Engineering a nanobody against the B5 domain of phenylalanine–tRNA ligase

The target was the B5 domain of the phenylalanine–tRNA ligase beta subunit from Haemophilus ducreyi.

Target sequence: PKQPIIRLRRTKLDSVIGHYIEDRLVTDILVRLGLNVTCENDGWIATVPSWRFDLEIEEDLIEEIARIYGYNRIPN

Starting nanobody, numbered sequentially along the chain: EVQLVESGGGLVQPGRSLTLSCAASGFTVSNYLMGWYRQAPGKQRELVAAILDDNTVYADSVKGRFTISRDNAKNSIYLQMNSLRPEDTALYYCARPDPSRPGNGAKYWGQGTQVTVSS

Modelled complex:
């Protein structure tokens, strides 16, 4: 019932996605997912709302970022 | 007004330990994500550790050596630093990260306490 916190590492994100996504865009995606987010030089800290039971670990965040970002452009 | 006051820094030899303290006023620390950050000369500030409720996260470079904790009665957070290395030399800051939608770093910072690890 506590809000999980997840550290998302820049290096892990870059490795899984296969290319660099700007810090501002990554942060915007995470905020749109309903997360409270702090950006650091080497990554992000995300506080997960209790109703997002599907987000527990770093890989969950990376999957959501990849889905929303898309290699075919993300509609804004 | 929100204030964060760090203490406990100093000059220590490699392999030794220090405990940093951060006394908060103007808010209740247990209600917020709190963090320790550090900035070495000529480098950008980086996260060291953060705590919310019973959950903690750490930078990879300090896992297994540093422990963040909170004392709600004293409205304070702590950073236990073991097995210190010269690379840990930095100005250490206590912070309440800004819970803003853009996530652009902490809104409230302390003034910092210097930790120097040298022979």
């Amino acid at each position: 019932p506590k809000q999980p916190i997840i550290r998302l590492r820049r290096t892990k994100l870059d490795s899984v996605i296969g290319h660099y996504i700007e810090d501002r865009l990554v942060t915007d995606i995470l905020v749109r997912l309903g997360l409270n987010v702090t950006c650091e030089n080497d990554g992000w800290i995300a506080t997960v709302p209790s109703w997002r039971f599907d987000l527990e670990i770093e890989e969950d965040l990376i999957e959501e970022i990849a889905r929303i970002y898309g290699y075919n452009r993300i509609p804004n | 007004e929100v204030q964060l006051v760090e203490s406990g820094g100093g000059l220590v030899q490699p392999g030794r330990s220090l405990t940093l303290s951060c006394a908060a006023s103007g808010f209740t620390v247990s209600n917020y994500l709190m963090g320790w950050y550090r900035q070495a000369p000529g480098k950008q500030r980086e996260l060291v550790a953060a705590i919310l409720d019973d959950n903690t996260v750490y930078a990879d470079s300090v896992k297994g050596r540093f422990t963040i904790s909170r004392d709600n009665a004293k409205n304070s957070i702590y950073l236990q630093m073991n097995s210190l290395r010269p690379e840990d030399t930095a100005l250490y800051y206590c912070a309440r990260p800004d819970p803003s939608r853009p996530g652009n770093g902490a809104k409230y910072w302390g003034q910092g306490t210097q930790v120097t690890v040298s022979s």

Every structure and binding outcome described here was computed rather than measured.

The first mutant changed leucine 33 to tyrosine in the nanobody's first binding loop, CDR1. The starting design, which served as the reference, could not be placed reliably on the target, so Leu33 had no known partners. The modelled interaction got weaker. The mutant could not be placed either, leaving no contacts to explain why.

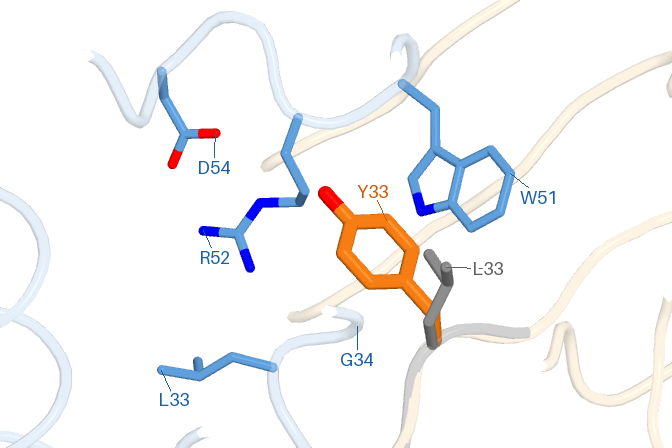
Leucine 33 (gray, overlaid on the mutant's pose) to tyrosine (orange), with target residues including Trp51, Arg52 and Asp54 in blue. Throughout, dashed lines are the polar contacts of just the one model drawn; the description keeps to bonds found in a majority of the models.

In CDR2, aspartate 53, also without assignable contacts, was changed to arginine. This charge reversal was predicted to be harmful. The binding position remained uncertain, and so did the cause.

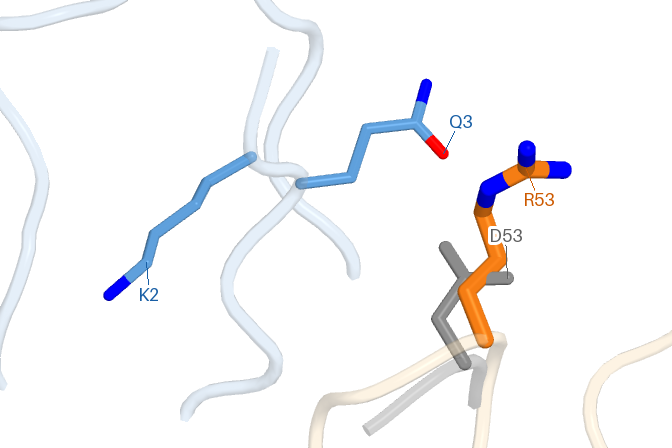
Aspartate 53 to arginine, with target Lys2 and Gln3.

Valine 29 to isoleucine in CDR1 was paired with arginine 101 to serine in CDR3, neither original residue having known partners. The pair was predicted to be harmless but no improvement. The nanobody still had no settled position, and the reference stood.

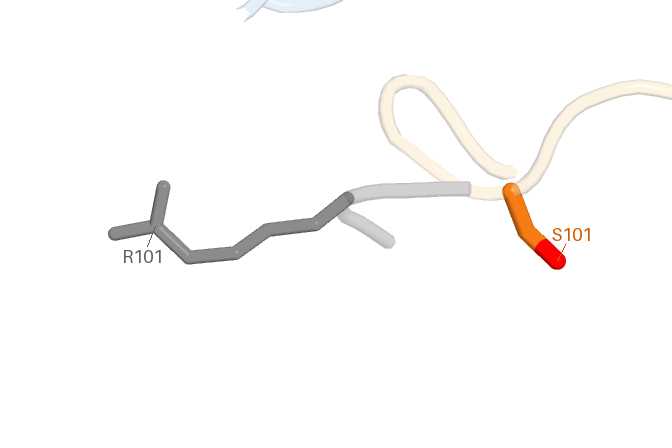
Arginine 101 to serine, overlaid on the mutant's pose, with no target residue near enough to draw.

The next mutant combined asparagine 55 to serine in CDR2 with asparagine 104 to aspartate in CDR3, again from undefined contacts. The modelled interaction got stronger, and this mutant became the reference. A credible complex emerged, with Ser55 lying against target Pro4 and hydrogen bonding to the backbone of target Ile5, while Asp104 made no lasting contact. A small hydroxyl side chain plausibly suited this close approach to the backbone, although the two substitutions were not separated.

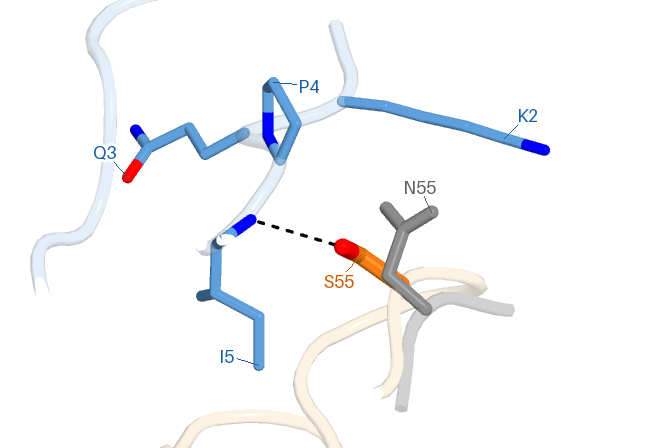
Asparagine 55 to serine, with target Lys2, Gln3, Pro4 and Ile5.

Proline 97 in CDR3, which rested against target Thr38, was changed to isoleucine. The substitution was predicted to be helpful and joined the reference. Ile97 still met Thr38, while binder Pro99 gained contact with target Val37 and binder Arg101 hydrogen bonded to the backbone of target Gly34. Binder Leu52 parted from target Thr47. Removing proline's constraint may have let the loop settle along the target strand while retaining nonpolar contact.

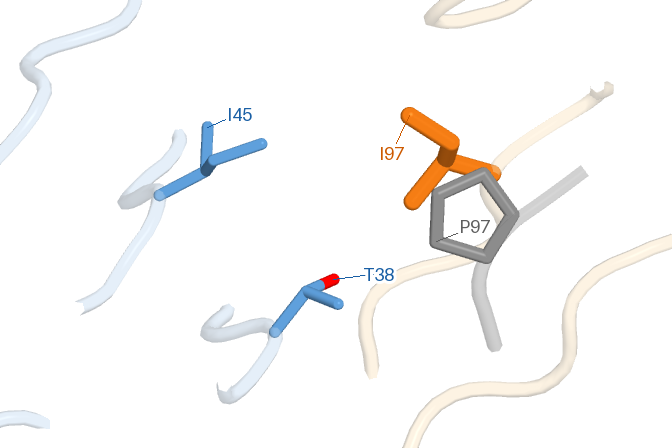
Proline 97 to isoleucine, with target Thr38 and Ile45.

Serine 55 to tyrosine was then tried with arginine 101 to histidine. Ser55 held target Pro4 and Ile5, and Arg101 touched target Val31 and Gly34. The modelled interaction got much weaker. No reliable complex remained, perhaps because both side chains had supplied hydrogen bonds to the target backbone that the rings could not reproduce.

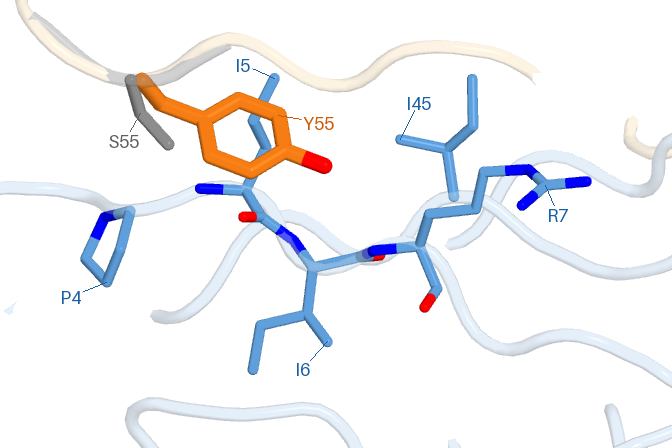
Serine 55 to tyrosine, overlaid on the reference pose, with target Pro4 to Arg7 and Ile45.

Another mutant joined leucine 52 to glutamine in CDR2 with aspartate 98 to glutamate in CDR3. Leu52 lay against target Ile5, whereas Asp98 had no consistent partner. The modelled interaction got much stronger, and both substitutions entered the reference. Gln52 only grazed the target, but Glu98 formed a backbone hydrogen bond to target Thr38. Binder Asp53 and Ser100 gained hydrogen bonds to the backbones of target Gln3 and Cys39, respectively, and binder Pro102 reached target Asp23, although binder Pro99 and Arg101 lost contacts. The benefit probably came from reseating both loops and could not be assigned to either substitution alone.

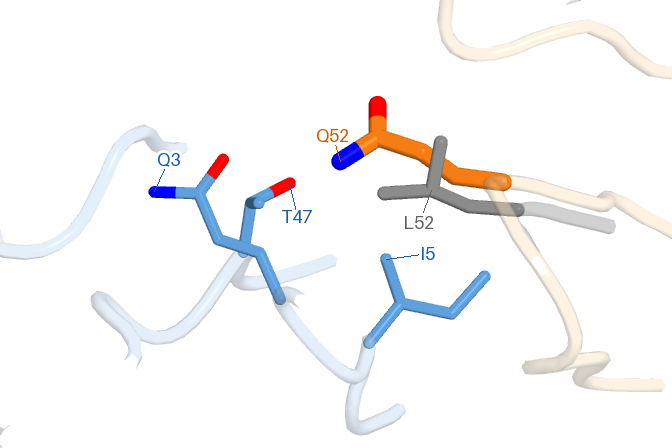
Leucine 52 to glutamine, with target Gln3, Ile5 and Thr47.

Aspartate 54 to arginine in CDR2 was combined with arginine 101 to asparagine. Asp54 formed a salt bridge with target Lys2, while Arg101 now only brushed target Cys39. The pair was predicted to be harmful. Arg54 found no stable partner, and Asn101 stayed at the fringe. Replacing the negative charge beside a lysine with a positive one was the likeliest cause.

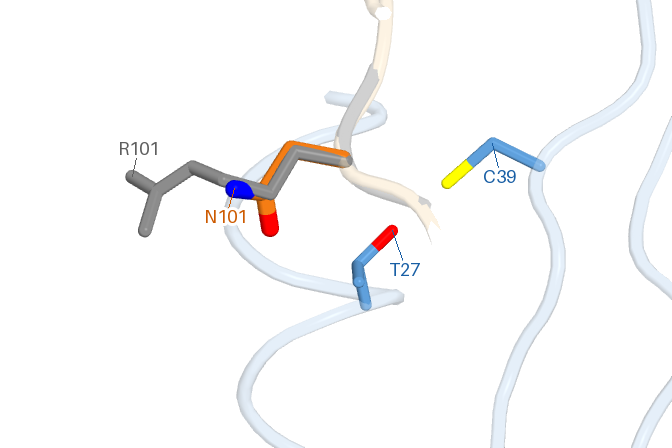
Arginine 101 to asparagine, with target Thr27 and Cys39.

Alanine 50 in CDR2, in faint contact with target Ile5 and Ile45, was changed to methionine. The modelled interaction became much weaker. Met50 pressed against Ile45, but three CDR3 contacts disappeared: those of Glu98 with target Thr38, Ser100 with target Cys39 and Pro102 with target Asp23. The longer side chain may have shifted the nanobody enough to unseat that loop.

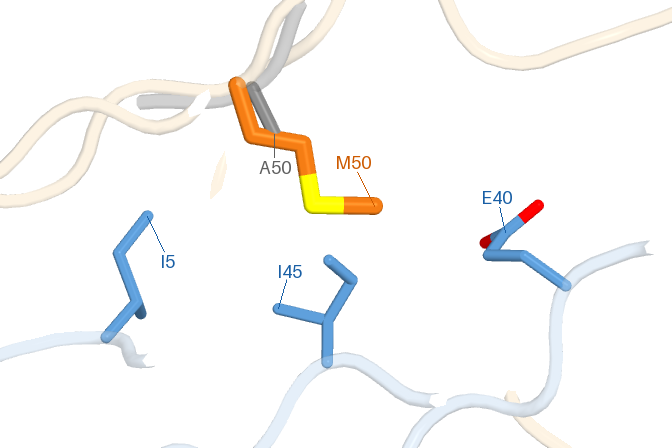
Alanine 50 to methionine, with target Ile5, Glu40 and Ile45.

Proline 99 to valine altered a CDR3 residue that skimmed target Val37 and Thr38. This substitution was predicted to be harmful. Val99 made fuller contact with those residues and with target Asn36 and Thr47, yet the same three CDR3 contacts were lost. Proline here probably maintained a loop shape worth more than the added packing.

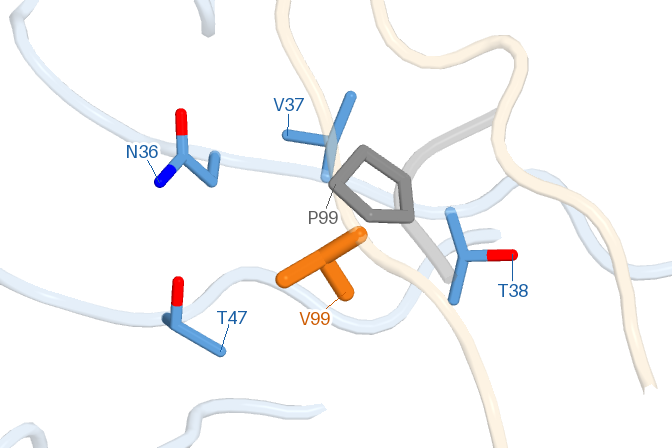
Proline 99 to valine, with target Asn36, Val37, Thr38 and Thr47.

Alanine 50 to methionine returned alongside alanine 59 to aspartate, also in CDR2. Ala50 lightly touched target Ile5 and Ile45, as Ala59 did target Arg7. The modelled interaction got weaker. Met50 met both isoleucines and Asp59 formed a salt bridge with Arg7, but binder Asp53 and Ser55 lost their hydrogen bonds to the target backbone. The penalty was smaller than with methionine alone, suggesting that Asp59 partly offset the cost of bulk at position 50.

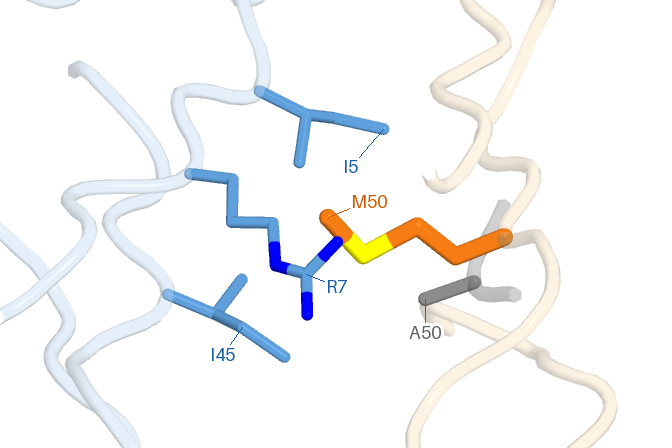
Alanine 50 to methionine in the double mutant, with target Ile5, Arg7 and Ile45.

Isoleucine 97 to glutamine was paired with serine 100 to alanine. Ile97 leaned on target Thr38, and Ser100 hydrogen bonded to the backbones of target Val37 and Cys39. Together they were predicted to be very harmful changes. Gln97 hydrogen bonded to Thr38, but Ala100 kept neither of serine's bonds. Binder Glu98 lost its bond too, and framework Gln44 and Arg45 released target Asn41. Losing the serine hydroxyl may have loosened the loop, though the glutamine could have contributed.

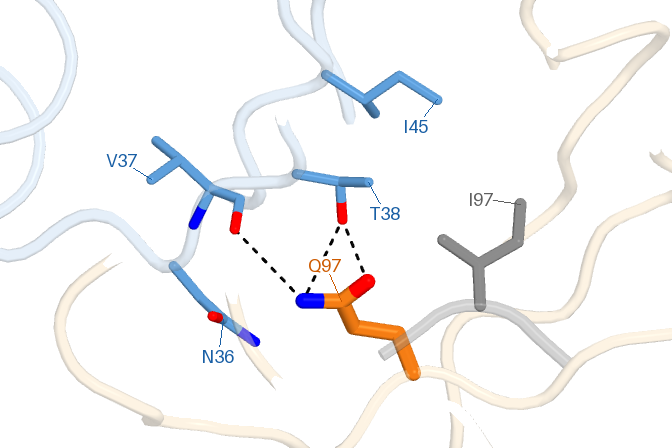
Isoleucine 97 to glutamine, with target Asn36, Val37, Thr38 and Ile45.

Alanine 50 to threonine came with serine 55 to leucine. Ala50 sat just within reach of target Ile5 and Ile45, and Ser55 engaged target Pro4 and the Ile5 backbone. A much weaker modelled interaction resulted, and the nanobody could no longer be placed reliably. Both positions may have needed small residues, and leucine had no hydroxyl to replace serine's.

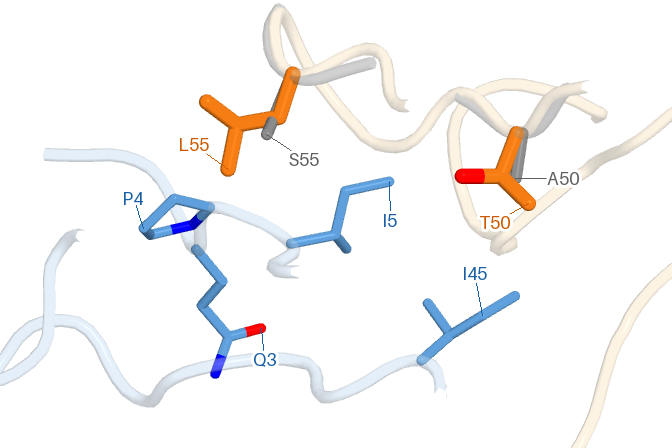
Serine 55 to leucine and alanine 50 to threonine, overlaid on the reference pose, with target Gln3, Pro4, Ile5 and Ile45.

Lysine 107 in CDR3, the salt bridge partner of target Glu40, was changed to tyrosine. The substitution was predicted to be harmful. Tyr107 hydrogen bonded to target Thr38 and Glu40, but binder Glu98, Ser100 and Pro102 each lost a contact, and binder Glu46 approached the similarly charged target Asp42. Neutral hydrogen bonds apparently could not replace the charge pair in positioning the loop.

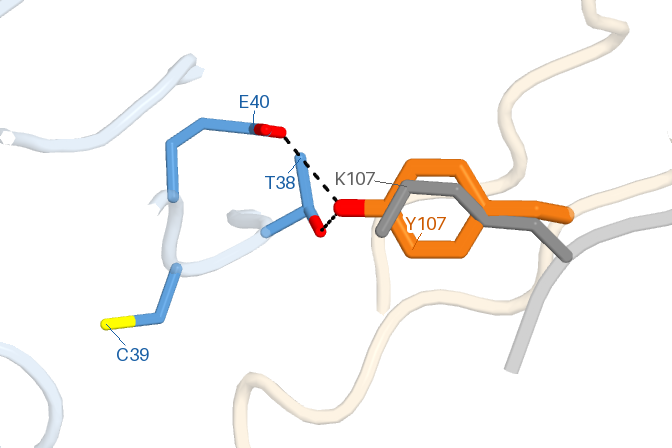
Lysine 107 to tyrosine, with target Thr38, Cys39 and Glu40.

Proline 102 to glutamate changed a CDR3 residue nestled against target Cys39 and the helix bearing target Asp23, Arg24 and Thr27. The modelled interaction weakened. Glu102 retained only a glancing contact with Cys39, and binder Gln44 lost its bond to target Asn41. A flexible acid probably fitted this patch less well than a compact ring, particularly near Asp23.

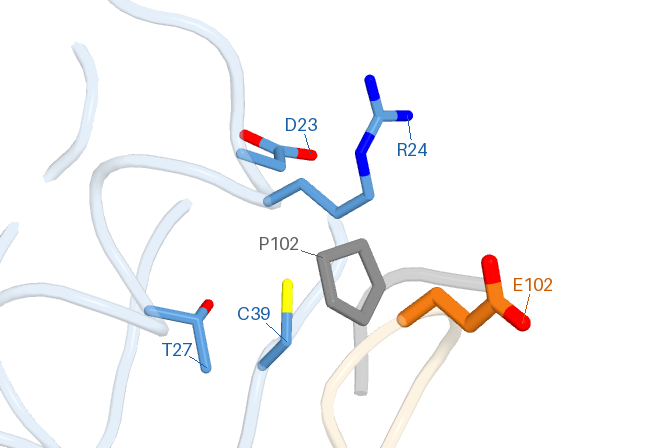
Proline 102 to glutamate, with target Asp23, Arg24, Thr27 and Cys39.

Serine 55 to tryptophan was combined with proline 102 to tyrosine, replacing one residue at target Pro4 and Ile5 and another at the target helix. The combination was predicted to be harmful. Trp55 spread across the target's N-terminal segment without serine's hydrogen bond, and Tyr102 only brushed target Val31. Hydrogen bonds to target Gln3 and Asn41 also vanished, suggesting that one or both large rings displaced the nanobody.

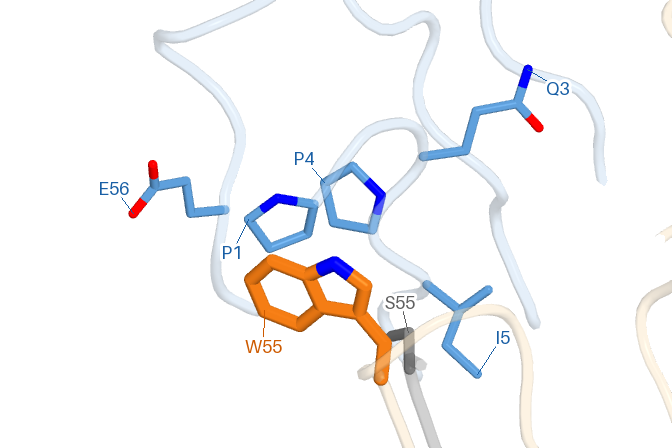
Serine 55 to tryptophan, with target Pro1, Gln3, Pro4, Ile5 and Glu56.

Isoleucine 97, in contact with target Thr38, was changed to tyrosine. The modelled interaction got weaker. Tyr97 reached target Ile45 as well as Thr38, but binder Glu98 and Ser100 lost their hydrogen bonds to the target strand. The ring may have been too large to let the loop lie close.

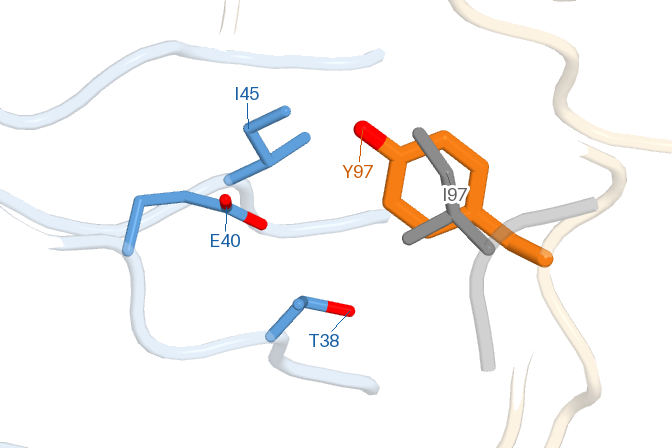
Isoleucine 97 to tyrosine, with target Thr38, Glu40 and Ile45.

The best design carried leucine 52 to glutamine, asparagine 55 to serine, proline 97 to isoleucine, aspartate 98 to glutamate and asparagine 104 to aspartate. Its modelled interaction was much stronger than that of the starting nanobody, and its interface was predicted with moderate confidence.

Final sequence: EVQLVESGGGLVQPGRSLTLSCAASGFTVSNYLMGWYRQAPGKQRELVAAIQDDSTVYADSVKGRFTISRDNAKNSIYLQMNSLRPEDTALYYCARIEPSRPGDGAKYWGQGTQVTVSS

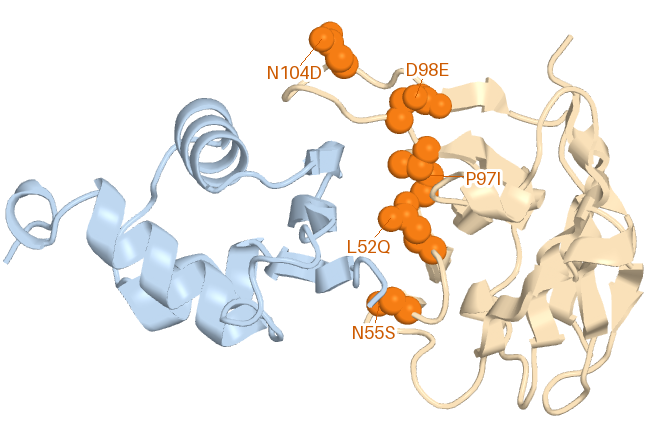
The final complex, with the target pale blue, the nanobody pale orange and the substituted side chains as orange spheres.

Overall, the predictions favored a binder that hydrogen bonded along two stretches of the target. At target Gln3 to Ile5, they favored Asp53 and a small, hydroxyl-bearing Ser55, with a small Ala50 nearby. At target Val37 to Cys39, they favored an aliphatic Ile97, a rigid Pro99 and the hydroxyl of Ser100, with compact Pro102 against the adjacent helix. Gln52 and Glu98 were favored as a pair. Complementary charges linked binder Asp54 to target Lys2 and binder Lys107 to target Glu40. Further contacts, untested by substitution, included those of binder Asp60 with target Arg7 and Arg9, binder Val57 with target Ile5 to Arg7, and the framework with target Glu40, Asn41 and Ile45. The predictions disfavored mutants that broke the Lys2 or Glu40 salt bridge, enlarged binder positions 50, 55 or 102, or gained local packing at the expense of hydrogen bonds along the target strands.